# Designing a minibinder for a Cro/Cl family transcriptional regulator

The target is a Cro/Cl family transcriptional regulator from Pseudomonadota.

Target sequence: MRSSLEAISEACRIVGGQAALSRNLGISSPTVNQWTTGIRQIPAERCPAIEKATGGAVTCEELRPDIDWAYLRGAAMRKLNVTASNL

Starting binder: SNIMTKEDLKKLKVIKDIVSDPKYYILEDADKANGGKPASNKLLAKGFKKFIEKHLGSLAKIEGSKVGKKSITFYLKIKKSPNGATFALTITIN

Here is the predicted structure of the unmutated complex.
């Protein structure tokens, strides 16, 4: 089981480096570097985009193991159904 | 009463398809604005309203909305519609 620091470093490797991950997320490269060094905690709201960027190889649970992702996934996995009706 | 032309129906379909498309992350963005927790339907309605006005305003105008416990409804008037066609866009959250 890998640490959060190992998880974010692996995410960077998978997507092609820290700069590539920063472009994918629309944030600065220094911010991603701070995550990999442990200077800044990975924000909870960034974890799903990181997981998506890695094709699921690095998970939210690995990036932030302190967060109850099962609870949040139930809430955040709410599905939209959109219908249009002629009045 | 509410007679839709073929062009009106195309605008309705475009609006429905874009609002329902997960690649725009409308639900997720509202949850993010709510501290990462599930946004209330009132907050979701604000997010959908802003998205519709910003990206679909050339196709239709929001004339009203209804925020319920399980759904949000927008009442839309189609722009450049010869008969002034309207439709309801209902967003159900499960």
């Amino acid at each position: 089981m890998r640490s959060s620091l190992e998880a974010i470093s692996e995410a960077c490797r998978i997507v092609g480096g820290q700069a590539a991950l920063s472009r994918n997320l629309g944030i600065s490269s220094p911010t991603v570097n701070q995550w990999t060094t442990g200077i800044r905690q990975i924000p909870a709201e960034r974890c799903p985009a990181i997981e998506k960027a890695t094709g699921g190889a690095v998970t939210c649970e690995e990036l932030r193991p302190d967060i109850d992702w099962a609870y949040l996934r139930g809430a955040a996995m709410r599905k939209l159904n959109v219908t249009a009706s002629n009045l | 009463s509410n007679i839709m032309t073929k062009e009106d129906l195309k605008k309705l379909k475009v609006i429905k398809d874009i609002v329902s498309d997960p690649k725009y992350y409308i639900l997720e963005d509202a949850d993010k604005a709510n501290g990462g927790k599930p946004a209330s339907n009132k907050l979701l309605a604000k997010g959908f309203k802003k998205f519709i006005e910003k990206h679909l305003g050339s196709l239709a105008k929001i004339e009203g909305s209804k925020v319920g416990k399980k759904s949000i409804t927008f009442y839309l008037k189609i722009k450049k519609s010869p008969n002034g066609a309207t439709f309801a866009l209902t967003i159900t959250i499960n």

Every structure here is a model, and every verdict on binding is a prediction drawn from the modeled interface, not a measurement.

## Candidate 1: D31→E and A88→E

The starting binder has no reliable placement on the target. What comes of D31→E in its first helix and A88→E in its third strand?

Result: The candidate scores below the parent sequence, which is kept. Its placement is also uncertain, so no contacts explain the difference.

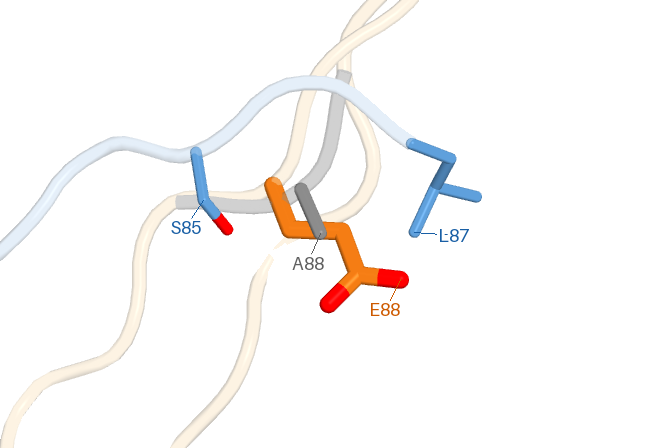
A88→E near target S85 and L87, binders superimposed, with the old side chain gray, the new one orange and target residues blue. Throughout, dashed lines are the polar contacts of just the one model drawn; the description keeps to bonds found in a majority of the models.

## Candidate 2: K23→A

Binder K23, in the first helix, has no dependable contacts to go by. What happens when it is shortened to alanine?

Result: The calculation favors K23→A, and this becomes the parent sequence. The binder now takes a defined position, with A23 grazing target L80 and V82. A long, charged lysine probably suits that hydrophobic patch poorly.

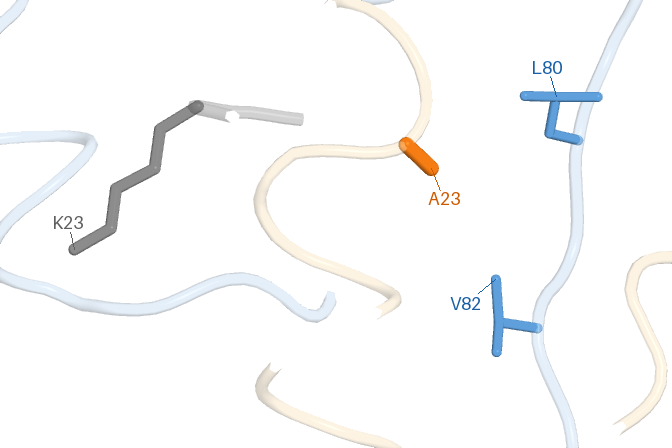
K23→A beside target L80 and V82, binders superimposed.

## Candidate 3: S20→D and A23→V

Binder S20 rests against target V82 and hydrogen-bonds through its backbone to target R46, while binder A23 just reaches the hydrophobic patch. How do S20→D and A23→V fare?

Result: The pair scores above the parent sequence and is carried forward. D20 keeps the serine's contacts and V23 packs against target L80, although binder K16 and Y24 lose touch with target T83 and K79, respectively. Valine plausibly fills the patch better, but neither mutation is tested alone.

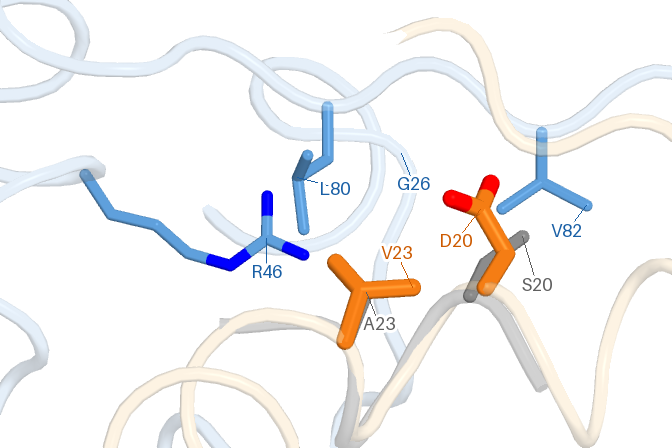
S20→D and A23→V with target G26, R46, L80 and V82.

## Candidate 4: T90→S and I91→F

In the binder's third strand, T90 pairs backbone to backbone with target T83, and I91 lies against target L80. What follows from T90→S with I91→F?

Result: The calculation strongly disfavors this candidate, and the binder can no longer be placed reliably. Losing two β-branched residues may weaken the strand, or phenylalanine may crowd target L80.

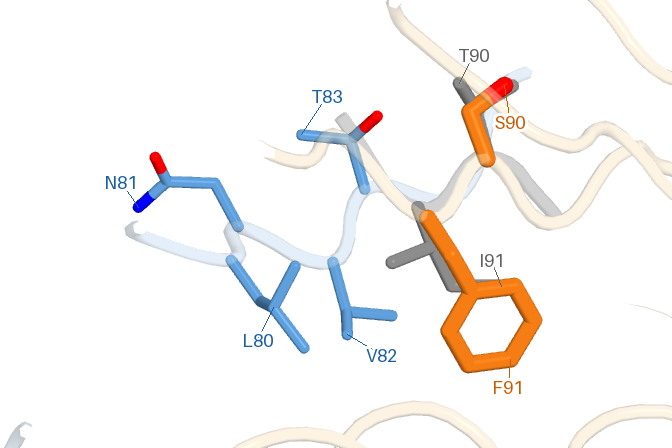
T90→S and I91→F near target L80, N81, V82 and T83, binders superimposed.

## Candidate 5: Y25→I and T92→E

Binder Y25 hydrogen-bonds to target W35 and the backbone of target Q41, and packs against target R40 and P43. Binder T92 pairs with the backbone of target N81. What do Y25→I and T92→E do?

Result: They score far below the parent sequence. E92 preserves the pairing, but I25 makes no lasting contact, and binder D20 and D21 lose hydrogen bonds to target R46 and S28. The missing tyrosine seems the likelier cause.

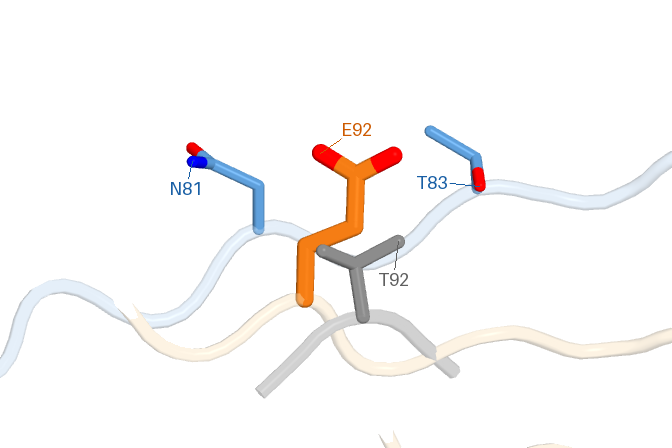
T92→E with target N81 and T83.

## Candidate 6: P22→E

Binder P22 sits in the first helix without consistently touching the target. How does glutamate compare?

Result: P22→E is strongly favored by the calculation and joins the parent sequence. E22 forms a salt bridge with target R40. Binder V23, L27 and E28 gain packing against target V82, E45 and P43, respectively, while binder D20 leaves target V82. The charge pair probably helps, and removing proline may also let the helix settle better.

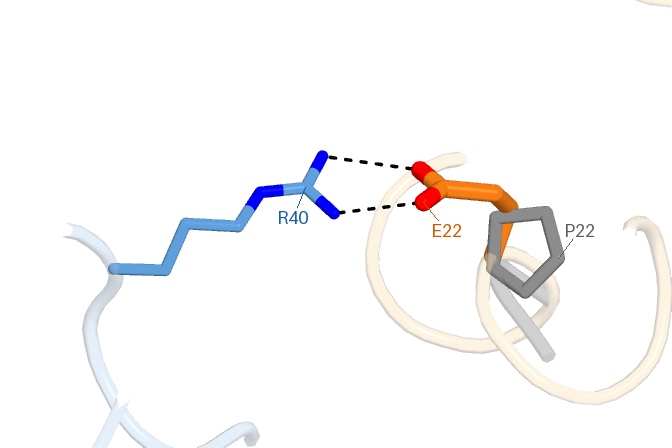
P22→E with target R40.

## Candidate 7: A88→M

Binder A88 pairs with the backbone of target S85 and touches target L87. Does a longer methionine matter?

Result: The candidate scores about level with the parent sequence, which stays. M88 makes the same contacts, suggesting that extra length adds little.

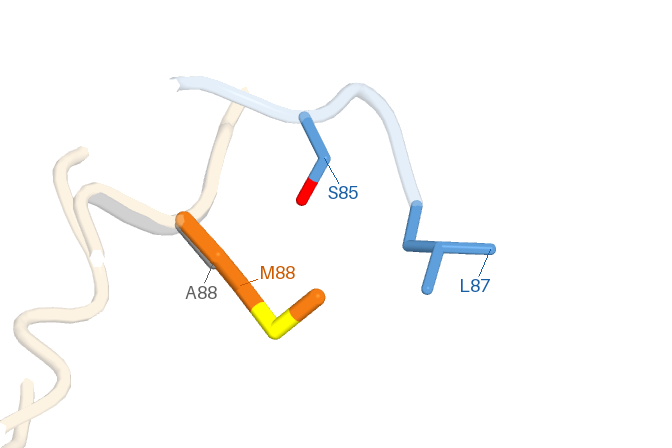
A88→M with target S85 and L87.

## Candidate 8: Y25→Q and T90→N

Binder Y25 hydrogen-bonds to target W35 and Q41, and binder T90 pairs with target T83. What if both become amides, through Y25→Q and T90→N?

Result: This pair falls far below the parent sequence. N90 keeps its backbone bond, but the binder shifts: Q25 only brushes target D66 and I67, contacts form with target Y71, and hydrogen bonds to target S28, R46 and N86 are lost. Glutamine may be unable to replace the ring's packing, though N90 could contribute.

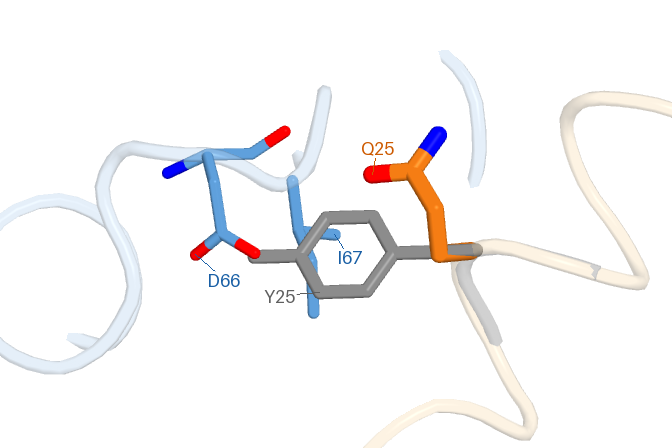
Y25→Q with target D66 and I67, binders superimposed.

## Candidate 9: M4→N

Binder M4, in a loop, leans on target N86. What is the effect of a polar asparagine?

Result: The calculation has no real preference, so M4 remains. N4 hardly reaches target N86, and nearby contacts rearrange, with binder F87 moving from target A84 to N86. Gains and losses may cancel.

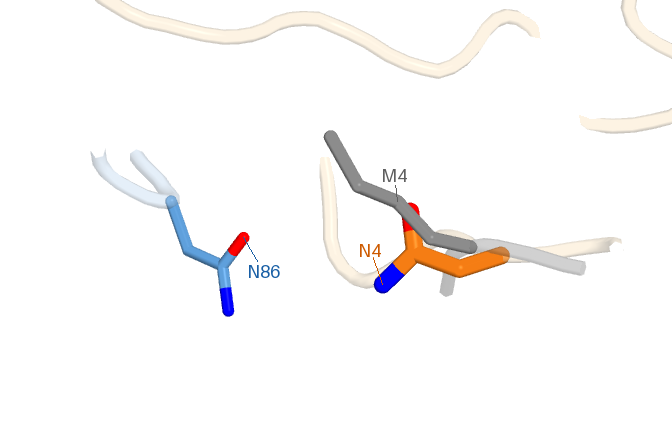
M4→N with target N86.

## Candidate 10: Y24→I

Binder Y24 lies among target P43, E45, R46 and L80, and hydrogen-bonds to the backbone of that leucine. How does isoleucine do here?

Result: Y24→I is heavily disfavored. I24 still meets target P43, E45 and R46 but loses both interactions with L80, and binder E28 no longer packs against target E45. Tyrosine's reach and hydroxyl appear to tie the target's helical region to its strand.

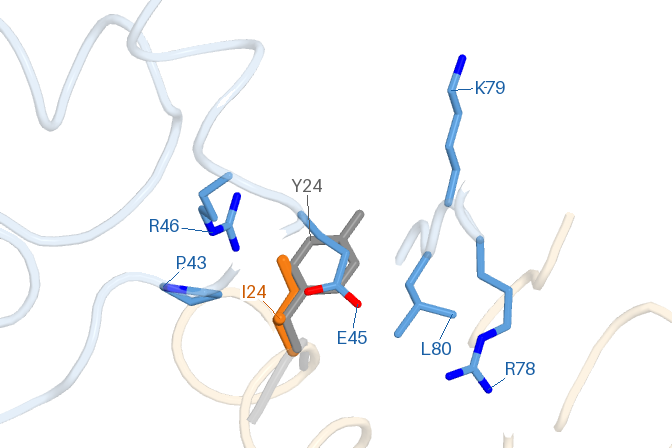
Y24→I with target P43, E45, R46, R78, K79 and L80.

## Candidate 11: Y25→W and T86→L

Binder Y25 combines ring packing with hydrogen bonding, while binder T86 skims target N86 and L87. Where do Y25→W and T86→L leave the design?

Result: It scores far below the parent sequence. Binder L86 packs against target L87, and W25 still lies on target R40 and P43, but the hydrogen bonds to target W35 and Q41 are gone. An aromatic ring alone seems insufficient, although the two mutations are not separated.

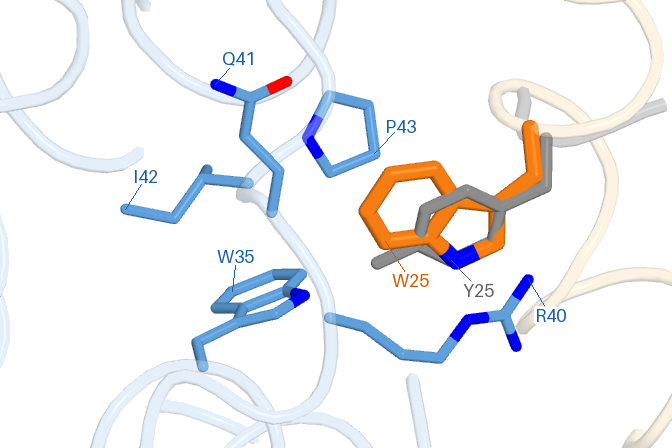
Y25→W with target W35, R40, Q41, I42 and P43.

## Candidate 12: K16→L and L27→H

Along the binder's helix, K16 touches target V82 and A84, and L27 touches target E45, R78 and L80. How does the calculation judge K16→L with L27→H?

Result: It disfavors them by a wide margin. L16 adds contact with target T83, and H27 hydrogen-bonds to target R78 but leaves E45. Binder E28 also loses target P43 and A44. Histidine may fit this spot less well than leucine, though L16 could share responsibility.

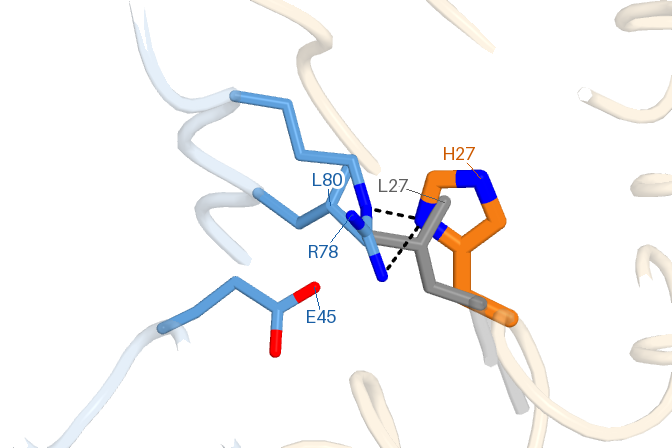
L27→H with target E45, R78 and L80.

## Candidate 13: L89→S and T90→Y

Binder L89 packs against target V82, next to the backbone bond between binder T90 and target T83. What happens with L89→S and T90→Y?

Result: The candidate lands far below the parent sequence. The strand slips two residues, pairing Y90 with target S85 and binder A88 with target L87, and S89 makes only faint contact. Binder D31 loses its salt bridge to target R78. Either removing leucine or adding a bulky ring could drive the slip.

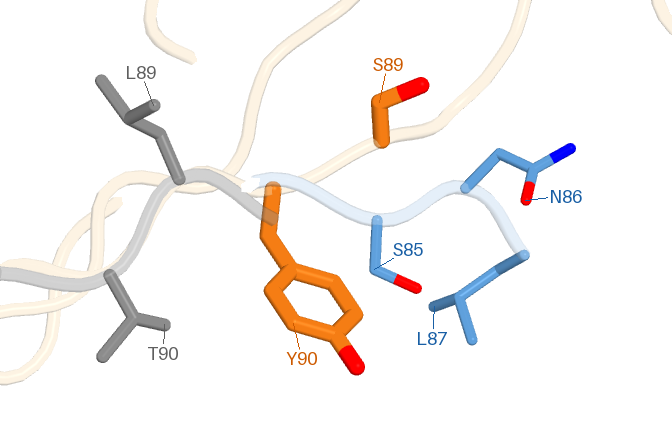
L89→S and T90→Y with target S85, N86 and L87, binders superimposed.

## Candidate 14: L12→M

Binder L12 meets target A84 from the first helix. What does methionine change?

Result: The two versions score about alike, and L12 is retained. M12 also meets target A84, so either hydrophobic side chain seems adequate.

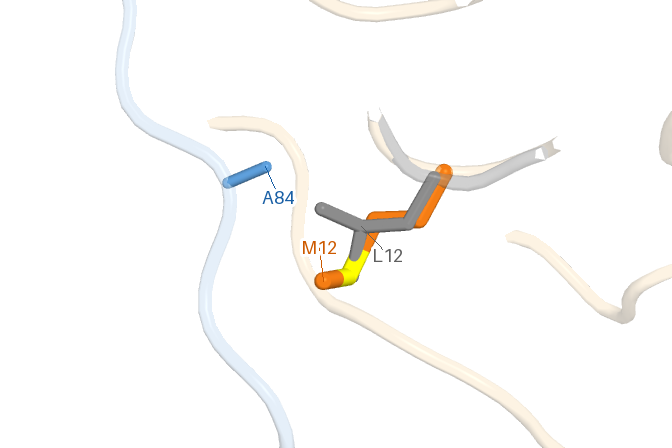
L12→M with target A84.

## Candidate 15: M4→L

How does leucine compare with binder M4 in the loop against target N86?

Result: M4→L is neither favored nor disfavored, and the parent sequence stands. L4 keeps the contact, consistent with an undemanding position.

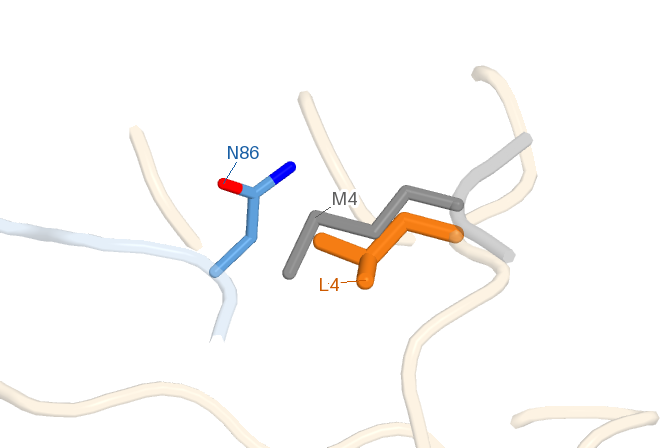
M4→L with target N86.

## Candidate 16: V19→W and L27→Y

Binder V19 sits against target V82, and binder L27 against target E45, R78 and L80. What do the larger rings of V19→W and L27→Y bring?

Result: The pair is strongly disfavored, and the model finds no trustworthy binding position. One or both rings may be too bulky for the space between binder helix and target strand.

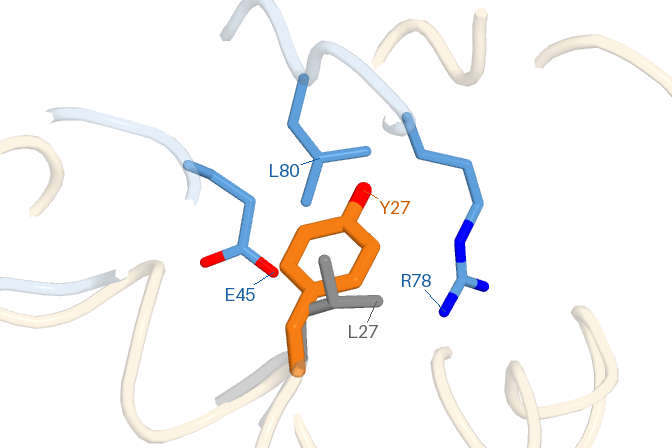
L27→Y near target E45, R78 and L80, binders superimposed.

## Candidate 17: D20→W and T86→I

Binder D20 bonds through its backbone to target R46, and binder T86 lightly contacts target N86 and L87. How do D20→W and T86→I score?

Result: They come out roughly even with the parent sequence and are not adopted. W20 keeps the backbone bond, hydrogen-bonds to the backbones of target L25 and G26, and packs against target I27, R46 and V82. I86 rests on target L87. Packing lost by binder D21 and E28 may offset these additions.

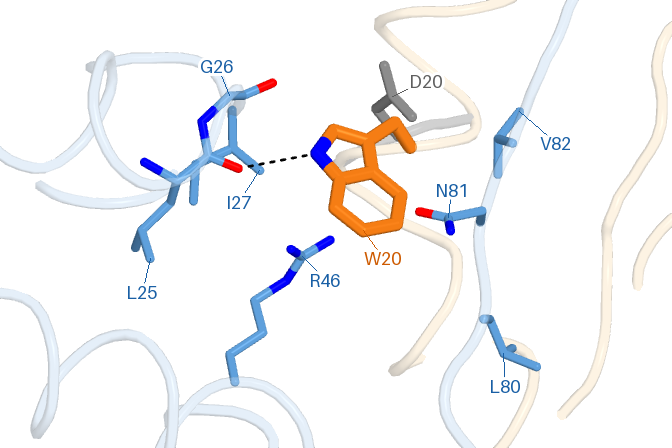
D20→W with target L25, G26, I27, R46 and V82.

## Candidate 18: A88→E

Binder A88 pairs with target S85 and touches target L87. What does A88→E do alone, in the present parent sequence?

Result: The score is essentially unchanged, so alanine stays. E88 gives up target L87 but keeps the backbone bond, which seems to matter more here than the side chain.

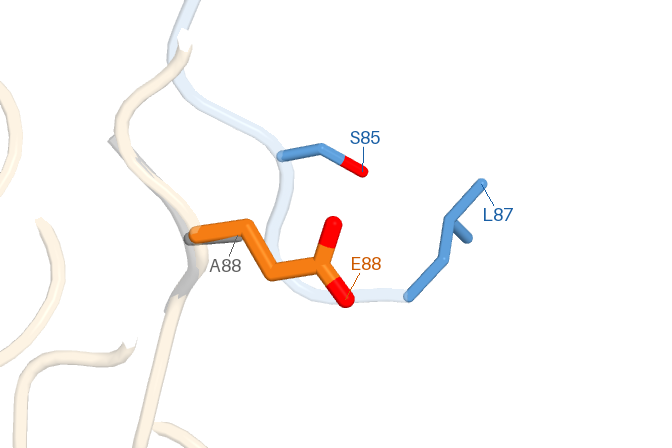
A88→E with target S85 and L87.

## Candidate 19: Y24→R and A39→Y

Binder Y24 spans target P43, E45, R46 and L80, while the backbone of binder loop residue A39 bonds to target R78. What follows from Y24→R and A39→Y?

Result: The candidate scores far below the parent sequence and has no dependable placement. Arginine removes the bridging ring and may be repelled by target R46, though Y39 could also interfere.

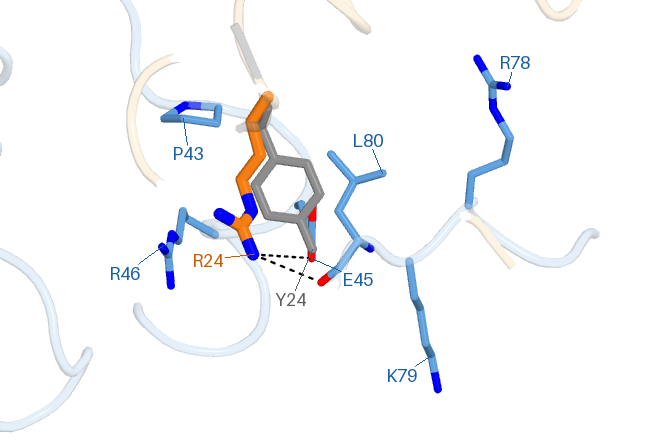
Y24→R near target P43, E45, R46, R78, K79 and L80, binders superimposed.

## The final design

The best design is candidate 6, which scores far above the start and has a confidently predicted interface. It carries S20→D, P22→E and K23→V, the last by way of alanine.

Final sequence: SNIMTKEDLKKLKVIKDIVDDEVYYILEDADKANGGKPASNKLLAKGFKKFIEKHLGSLAKIEGSKVGKKSITFYLKIKKSPNGATFALTITIN

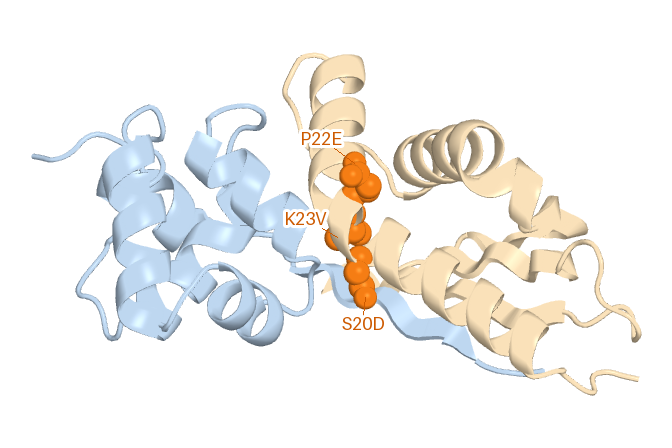
The final complex, with the target pale blue, the binder pale orange and side chains that differ from the start as orange spheres.

## What does this target want from a binder?

The predictions favor a binder that pairs a strand with target K79 to S85 and lays a helix across both that strand and the neighboring helical region. Binder positions 88, 90, 92 and 94 supply the backbone bonds, while binder V19, L27, L89, I91 and I93 cover target L80 and V82 with aliphatic side chains.

On the binder's helix, the calculation prefers a small hydrophobic residue to lysine at 23, and glutamate to proline at 22, opposite target R40. It favors tyrosine at 24, reaching the backbone of target L80. Tyrosine also appears preferred at 25: every replacement loses the hydrogen bonds to target W35 and Q41 and scores far lower, although each comes with a second mutation.

Binder positions 4, 12 and 88 tolerate the substitutions tried, and the extra contacts of tryptophan at 20, paired with T86→I, bring no predicted gain. The predictions argue against replacing either tyrosine and, on the evidence of paired mutations only, against rings at 19 or 27 and changes to the strand at 89 to 91.